Side-chain recognition between a nanobody and a sigma-70 family factor

The target was an RNA polymerase sigma factor of the sigma-70 family from Bacillota, or possibly one domain of it: MTAKDYLNRPFILNNKINDKLIKLECYKELSTSVSSPSFEEKFSGTRNLEPPFVRYLGKISDLEEEIKADYEQLEDMKKEIDAEIDKLEDPYEQLILRYRYLMFMPMNQIATKVHYTLRWTQRIHNRAIENFERVHPSSP

The starting binder was this nanobody, numbered sequentially rather than by an antibody scheme: EVQLVESGGGVVQPGGSLRLSCVASRIDFSNNAMAWYRQTPGNQRDWLATIFNLGITIYADSVKGRFTVSRDNAKNTVYLQMNSLRPEDTALYYCRDMLLFYWGQGTLVTVSS

Modelled complex:
Amino acid sequence: MTAKDYLNRPFILNNKINDKLIKLECYKELSTSVSSPSFEEKFSGTRNLEPPFVRYLGKISDLEEEIKADYEQLEDMKKEIDAEIDKLEDPYEQLILRYRYLMFMPMNQIATKVHYTLRWTQRIHNRAIENFERVHPSSP
Amino acid sequence: EVQLVESGGGVVQPGGSLRLSCVASRIDFSNNAMAWYRQTPGNQRDWLATIFNLGITIYADSVKGRFTVSRDNAKNTVYLQMNSLRPEDTALYYCRDMLLFYWGQGTLVTVSS
């Protein structure tokens, strides 16, 4: 696993959480649709189908538990990575990695925060990645 | 330095309502999820609700239908509206930043019988 792959893990997990949030919103909308009561009335006396509300209630509950668990994993992951960033000697390298990989800040916004040009900020970031790879547990 | 300051706690009768506020400083609130927790003496902090940056909310079963979380990104503030309060809701209430996982100092809610 490269240093960049390791550092990007929180962003990947955060995207999975966002996908689950969109899905959760869809299930909540389907479970509370006004057409759901009308739909059930039309099927009265037919096959024993579950009402839409009951069908999605379990799915909503399961997805909420998954999102909560994913956030706990995200917290643990960020704490682990923050501890590895602390091993760098240069405070600007630490700061840029924290903004980028813990706070998900784009590079142009980081440059504004640290009062450097975008190009210089990108150069420090690349140096930070090289130094991080040297001190990461896969080396002596 | 990130700071979270809760307010709006107090003493209320059973069945009453309170609105808690949490103001965040030195953090970009608009792209961040915020959560509410509570703690009784001798127990772990219990998760209550989370509001995400898109406005989607999730709640613990113990508070669904009674508590509502909302946010005002322009004021860097998250709210917890607590209705139909019960004596077991008596606790120290905390907000939490879900980007860097900072805690506030808490605001006390007492539901007196």
């Amino acid at each position: 696993m490269t240093a960049k792959d390791y550092l990007n893990r929180p962003f990947i997990l955060n995207n999975k959480i966002n996908d689950k949030l969109i899905k959760l919103e869809c299930y909540k909308e389907l479970s509370t649709s006004v057409s759901s009561p009308s739909f059930e009335e039309k099927f009265s006396g037919t096959r024993n189908l579950e009402p839409p509300f009951v069908r999605y209630l379990g799915k909503i509950s399961d997805l909420e538990e998954e999102i909560k668990a994913d956030y706990e994993q995200l917290e643990d992951m960020k704490k682990e990575i923050d501890a590895e960033i602390d091993k760098l000697e240069d405070p600007y390298e630490q700061l840029i990695l924290r903004y980028r990989y813990l706070m998900f800040m784009p590079m142009n916004q980081i440059a504004t925060k640290v009062h450097y040009t975008l190009r210089w900020t990108q150069r420090i970031h690349n140096r930070a990645i090289e130094n991080f790879e040297r001190v990461h547990p896969s080396s002596p | 330095e990130v700071q979270l300051v809760e307010s709006g706690g107090g003493v209320v009768q059973p069945g009453g309502s309170l609105r808690l506020s949490c103001v965040a400083s030195r953090i970009d609130f608009s792209n961040n999820a915020m959560a509410w927790y509570r703690q009784t003496p001798g127990n772990q902090r219990d998760w209550l609700a989370t509001i995400f940056n898109l406005g989607i909310t999730i709640y613990a079963d113990s508070v669904k239908g009674r508590f509502t979380v909302s946010r005002d990104n322009a004021k860097n503030t998250v709210y917890l509206q607590m209705n139909s309060l019960r004596p077991e809701d008596t606790a120290l209430y905390y907000c939490r930043d879900m980007l860097l996982f900072y805690w506030g100092q808490g605001t006390l809610v007492t539901v007196s019988s």

Every structure and outcome described here was predicted by a model, and none was measured in an experiment.

Versus the starting design, the candidate with I58R was predicted to bind far worse. I58, in the binder's CDR2 loop, had rested against target E64, and with arginine there the model could no longer place the nanobody reliably. A positive charge might seem a natural partner for glutamate, but a glutamate also offers a short hydrocarbon stem for packing, and the long, strongly solvated arginine may have suited that surface poorly. The mutation was set aside.

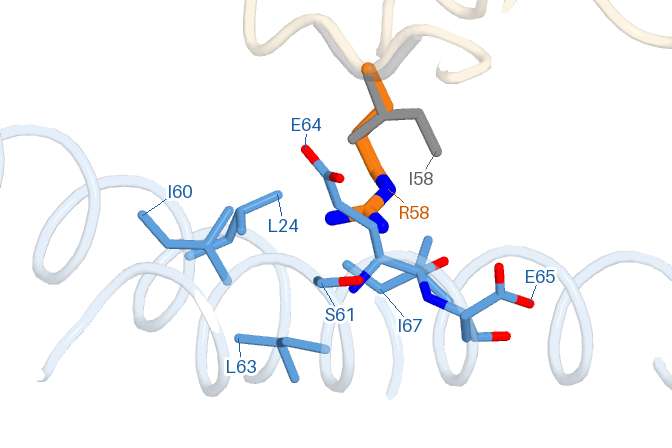
I58R laid onto the earlier design's pose, with the old side chain in gray, the new one in orange, and target residues including S61, E64 and I67 in blue. The close-ups each come from a single predicted structure, whose polar contacts are dashed; only those that persist from model to model count as bonds in the text.

When L99W was introduced in CDR3, the predicted verdict for binding was a large impairment. The leucine had touched target M103 with its side chain and made a backbone hydrogen bond to target K78. The tryptophan candidate had no dependable binding geometry, possibly because its fused rings were too bulky to fit while the backbone stayed within reach of K78.

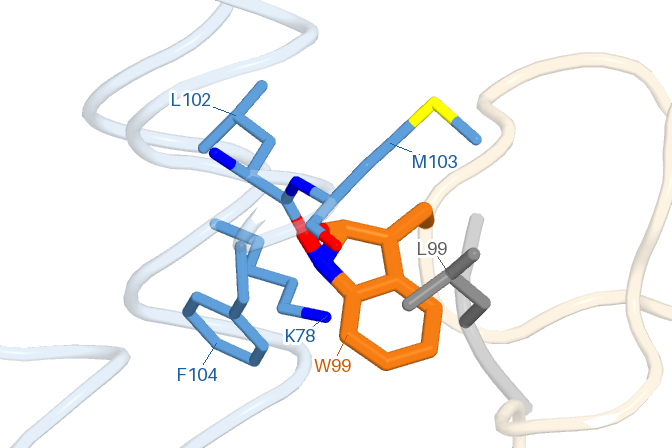
L99W with target K78, L102, M103 and F104.

L100D, at the next CDR3 position, was worth a look because it severely impaired predicted binding. L100 had lain against target M103, whereas the aspartate candidate could not be docked with confidence. Methionine offers a carboxylate little in return for the water it must shed, so trading a nonpolar contact for a charge was a plausible cause.

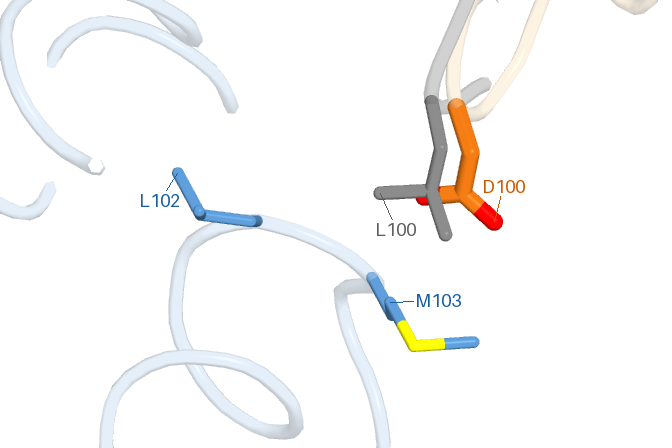
L100D beside target L102 and M103.

Compared with the best design so far, still the starting sequence, F101G was expected to bind much more weakly. This CDR3 phenylalanine had covered target L74, E75 and K78 along a helix. Glycine removed the whole side chain and gave the backbone more freedom, and either change could explain why no convincing complex emerged.

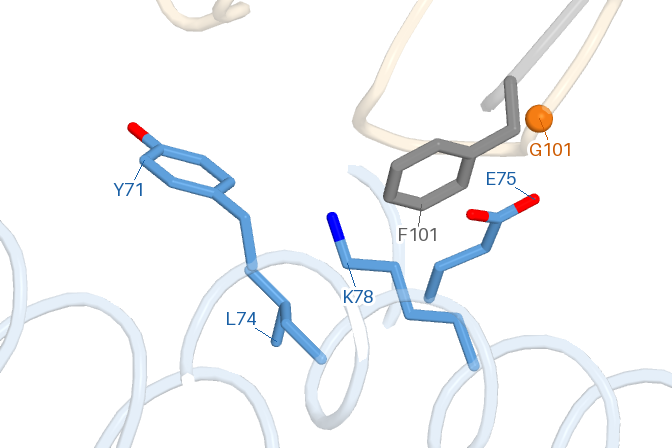
F101G with target Y71, L74, E75 and K78.

With L100G in place, the computed verdict was a heavy loss of binding. The side chain that had met target M103 was gone, and the nanobody's placement became uncertain. Since glycine is uncharged, the aspartate result probably reflected more than an unwelcome charge: both mutations took away the leucine's hydrophobic surface.

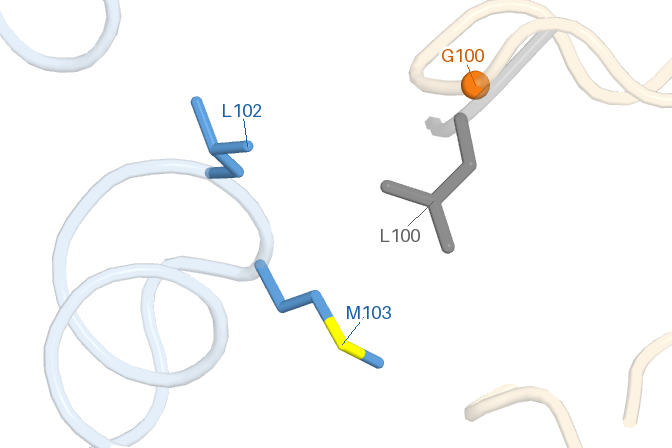
L100G superimposed on the earlier design's pose, near target L102 and M103.

L100I deserved attention because it left predicted binding about where it was. Isoleucine leaned on target M103 just as leucine had. The position appeared to need a nonpolar side chain of roughly this size, with little regard for where it branched. As there was no clear gain, the binder kept L100.

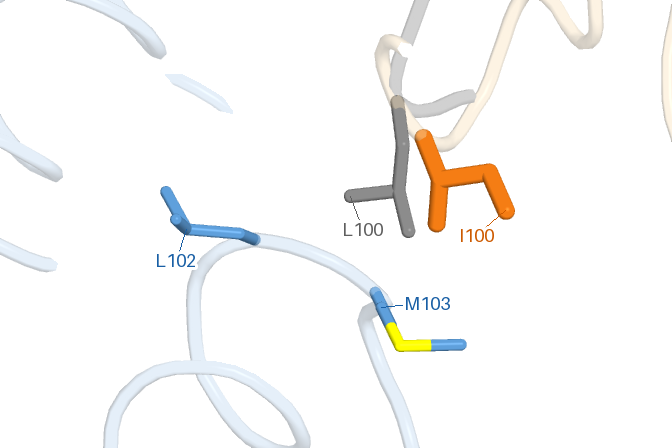
L100I next to target L102 and M103.

Against the best design so far, L100P was modelled as a far poorer binder. In place of the leucine's contact with target M103, there was no trustworthy arrangement of the two proteins. Proline is nonpolar, but its ring reaches less far than leucine or isoleucine and restricts the backbone, so it may have fallen short of the methionine or distorted CDR3.

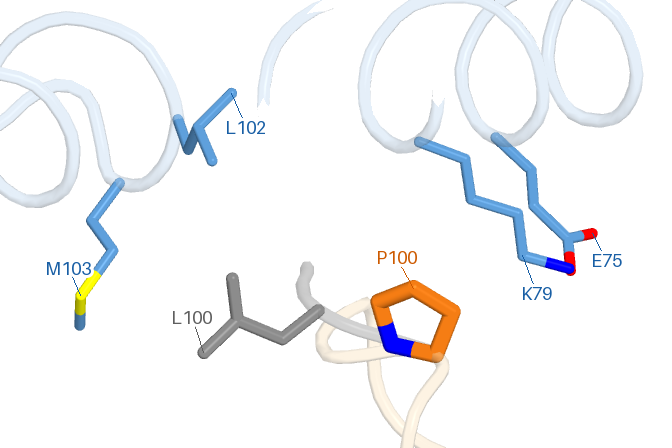
L100P overlaid on the earlier design's pose, with target E75, K79, L102 and M103.

When I56V was made in CDR2, the verdict for predicted binding was essentially no change. Isoleucine had contacted target L21 and E25, and the shorter valine reached only E25. Elsewhere, binder L100 picked up a contact with target L102. Either the contact with L21 mattered little or the two changes offset each other, and I56 was retained.

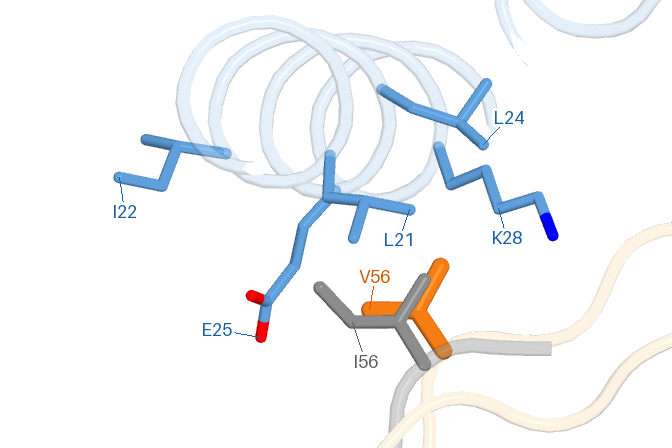
I56V among target L21, L24, E25 and K28.

L54R merited a look because it greatly improved predicted binding. The leucine, in CDR2, had made no persistent contact with the target, while arginine formed a salt bridge with target E25. Binder I56 lost its contact with target L21, apparently at a tolerable cost. The likely source of the gain was that a nonpolar residue with no partner had become a charged one able to reach an acidic group on the helix. L54R was carried forward as the best design so far.

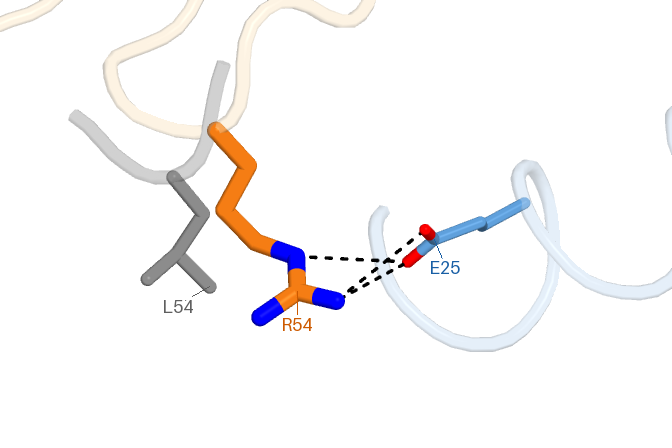
L54R and target E25.

Versus that R54 design, L99F was predicted to bind better. In this background the leucine touched target F104 as well as M103, and phenylalanine preserved those contacts along with the backbone hydrogen bond to target K78. Binder I58 also gained a contact with target K68. Because the partners of position 99 were unchanged, the reason could only be inferred: a single flat ring may have fitted the methionine and phenylalanine more closely than leucine did, without the bulk of the tryptophan tried in the starting design. F99 joined R54 in the best design so far.

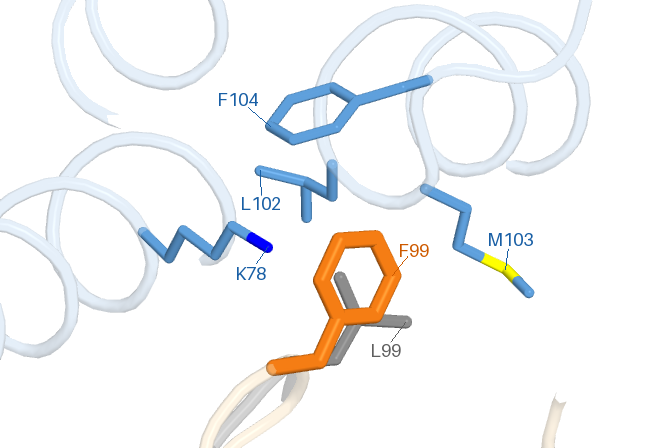
L99F with target K78, L102, M103 and F104.

Once F99Y was introduced, the modelled verdict was a large drop in binding. Tyrosine kept the backbone hydrogen bond to target K78 and the packing against target M103, and it added a hydrogen bond to the backbone of M103. Binder K64, in the framework, also gained a salt bridge with target E64. However, position 99 lost target F104, and binder F101 lost target Y71. Accommodating the hydroxyl may have shifted the loop, with the new polar contacts failing to repay the lost aromatic packing.

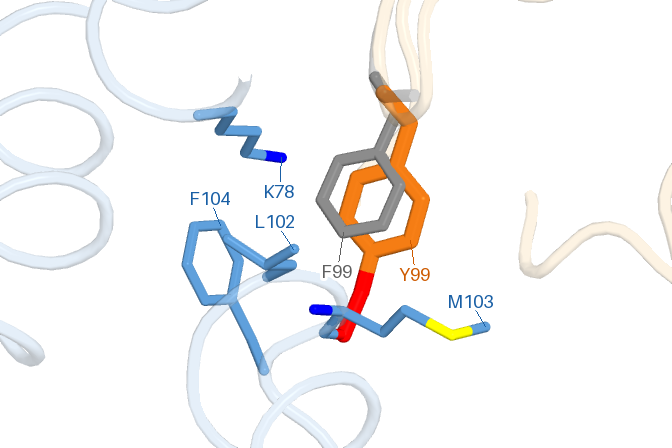
F99Y alongside target K78, M103 and F104.

R54K was instructive because it weakened predicted binding despite conserving the charge. Arginine had formed a salt bridge with target E25, but lysine made no lasting contact with the target. Arginine is slightly longer and its flat guanidinium group can meet a carboxylate in several ways, so reach and geometry probably mattered along with charge. R54 stayed.

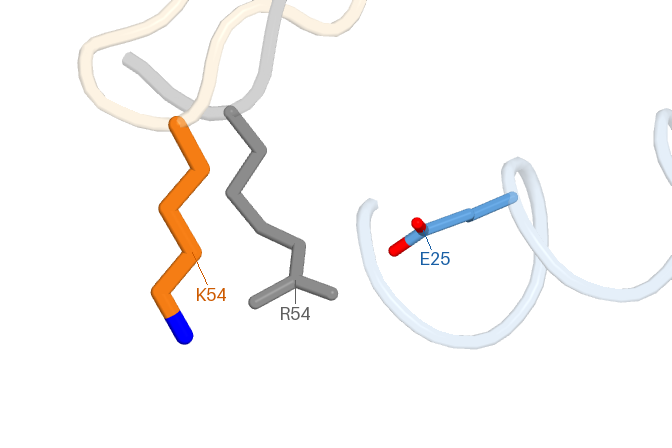
R54K and target E25.

Relative to the best design so far, F99P was computed to bind far worse. The phenylalanine had packed against target M103 and F104 and held a backbone hydrogen bond to target K78, while the proline candidate yielded no reliable complex. Proline removed the aromatic surface and may also have bent the backbone away from the shape that this hydrogen bond required.

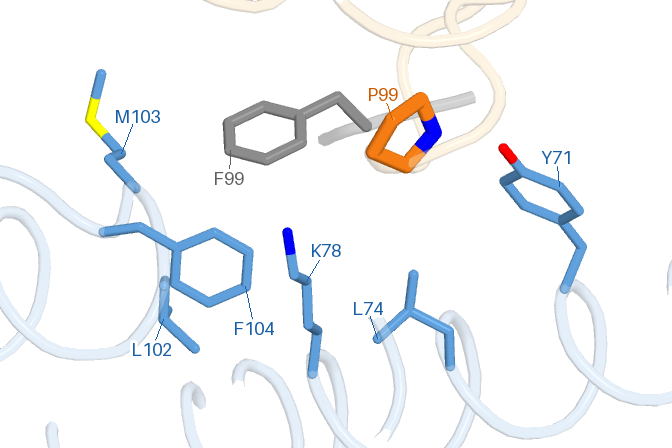
F99P laid onto the earlier design's pose, with target residues including K78, M103 and F104.

When A33K was introduced in CDR1, the predicted result was a severe impairment of binding. Alanine had only grazed target Y71. Lysine packed against that ring and formed hydrogen bonds to target N18 and Y71, while binder I58 lost its contact with target K68. The added contacts did not explain the decline. Possibly a charged group was partly buried with only neutral partners, or the longer side chain nudged the nanobody out of position.

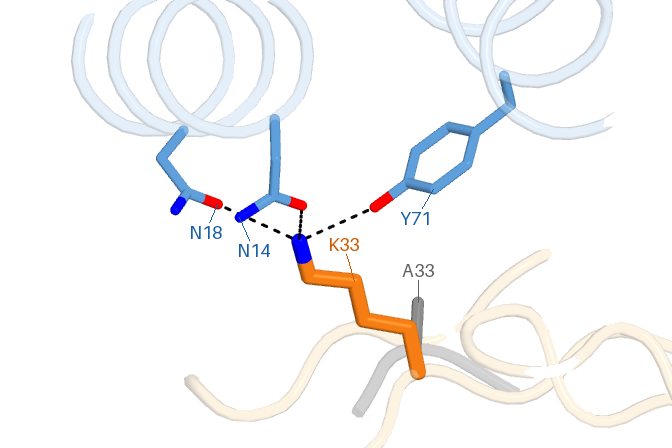
A33K with target N14, N18 and Y71.

F101L was worth examining because it sharply reduced predicted binding. In the best design so far, the phenylalanine lay across target Y71, L74 and E75. Leucine touched target E75 and K78 instead, and a firmer contact between binder A33 and target Y71 did not make up the difference. Together with the glycine result, this suggested that the position needed a broad ring able to reach the nonpolar part of the helix, and that hydrophobicity alone was insufficient.

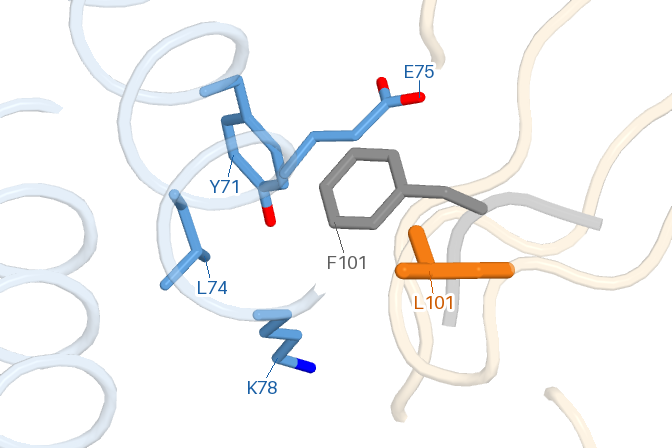
F101L beside target Y71, L74, E75 and K78.

Versus the best design so far, I58M was predicted to bind better. Methionine contacted target E64 and K68, as isoleucine had, so the identity of the partners did not account for the gain. Its flexible, unbranched chain may have settled more closely along their hydrocarbon stems, without the charge that arginine had brought to this position. M58 was carried forward with R54 and F99.

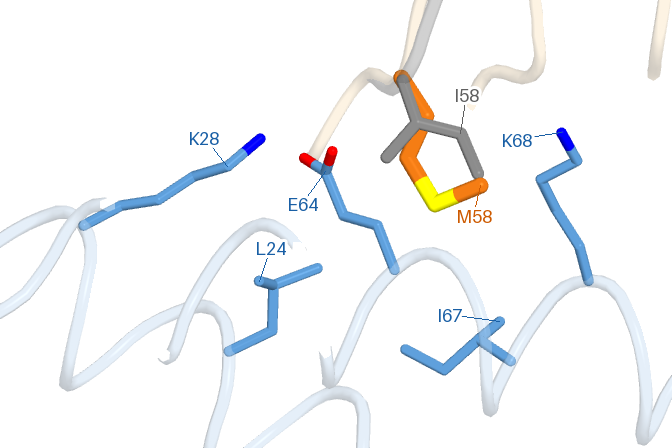
I58M among target residues including E64, I67 and K68.

With M98A introduced in CDR3, the computed verdict for binding was a large impairment. The methionine had rested on target Y71, and cutting it back to a methyl group left the nanobody without a credible placement. Binder F52 and F101 also contacted that tyrosine, so M98 probably formed part of a nonpolar cluster around it. The mutation was not kept.

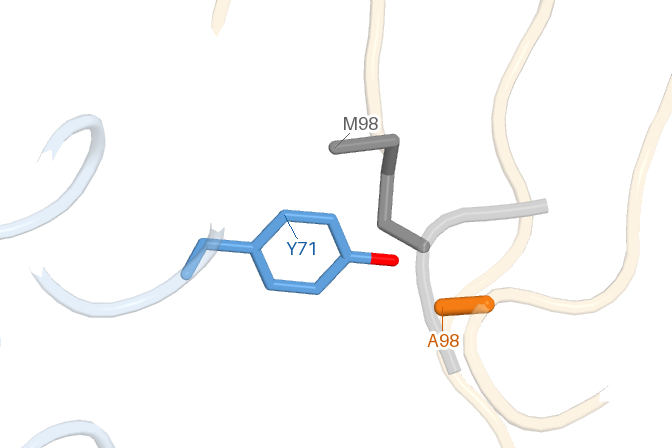
M98A and target Y71.

The best design overall carried L54R, I58M and L99F. It was predicted to bind far better than the starting nanobody, and its interface was modelled with confidence. Its sequence was: EVQLVESGGGVVQPGGSLRLSCVASRIDFSNNAMAWYRQTPGNQRDWLATIFNRGITMYADSVKGRFTVSRDNAKNTVYLQMNSLRPEDTALYYCRDMFLFYWGQGTLVTVSS

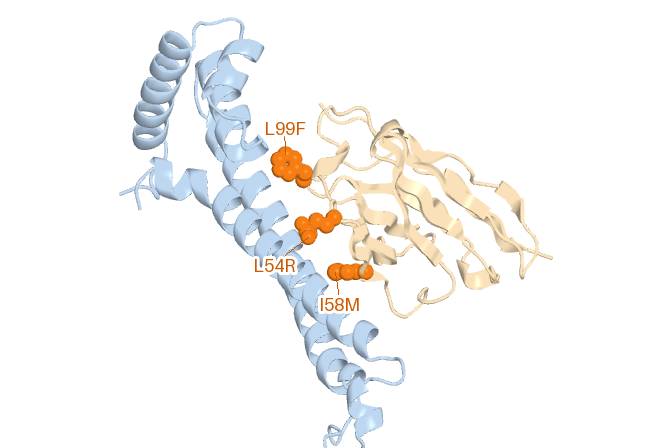
The whole final complex, with the target in pale blue, the binder in pale orange, and the side chains changed by L54R, I58M and L99F as orange spheres.

The predictions favored a binder that laid substantial nonpolar CDR3 side chains against the target's helices. These were methionine at 98 against target Y71, phenylalanine at 101 across target Y71, L74 and E75, and leucine or isoleucine at 100 against target M103. At 99 they favored phenylalanine, which met target M103 and F104 while keeping the backbone hydrogen bond to target K78.

In CDR2 they favored arginine at 54, paired with target E25, and methionine at 58, lying along target E64 and K68, while position 56 tolerated isoleucine or valine. Other binder residues contributed to the modelled interface but were never varied, so their importance remained untested. W47 touched target K68, F52 packed among target L21, I67 and Y71, and T57 made a backbone hydrogen bond to target K28. R96 formed a salt bridge with target E75, although it also lay near the like charge of target K79.

The predictions disfavored shrinking the binder's side chains at 98, 100 or 101, placing proline at 99 or 100, and using tyrosine or tryptophan at 99. They also disfavored lysine at 33 or 54, arginine at 58 and aspartate at 100. Added charge was favored only where it found a steady opposite partner, and candidates that gained hydrogen bonds while giving up existing packing were predicted to bind much less well.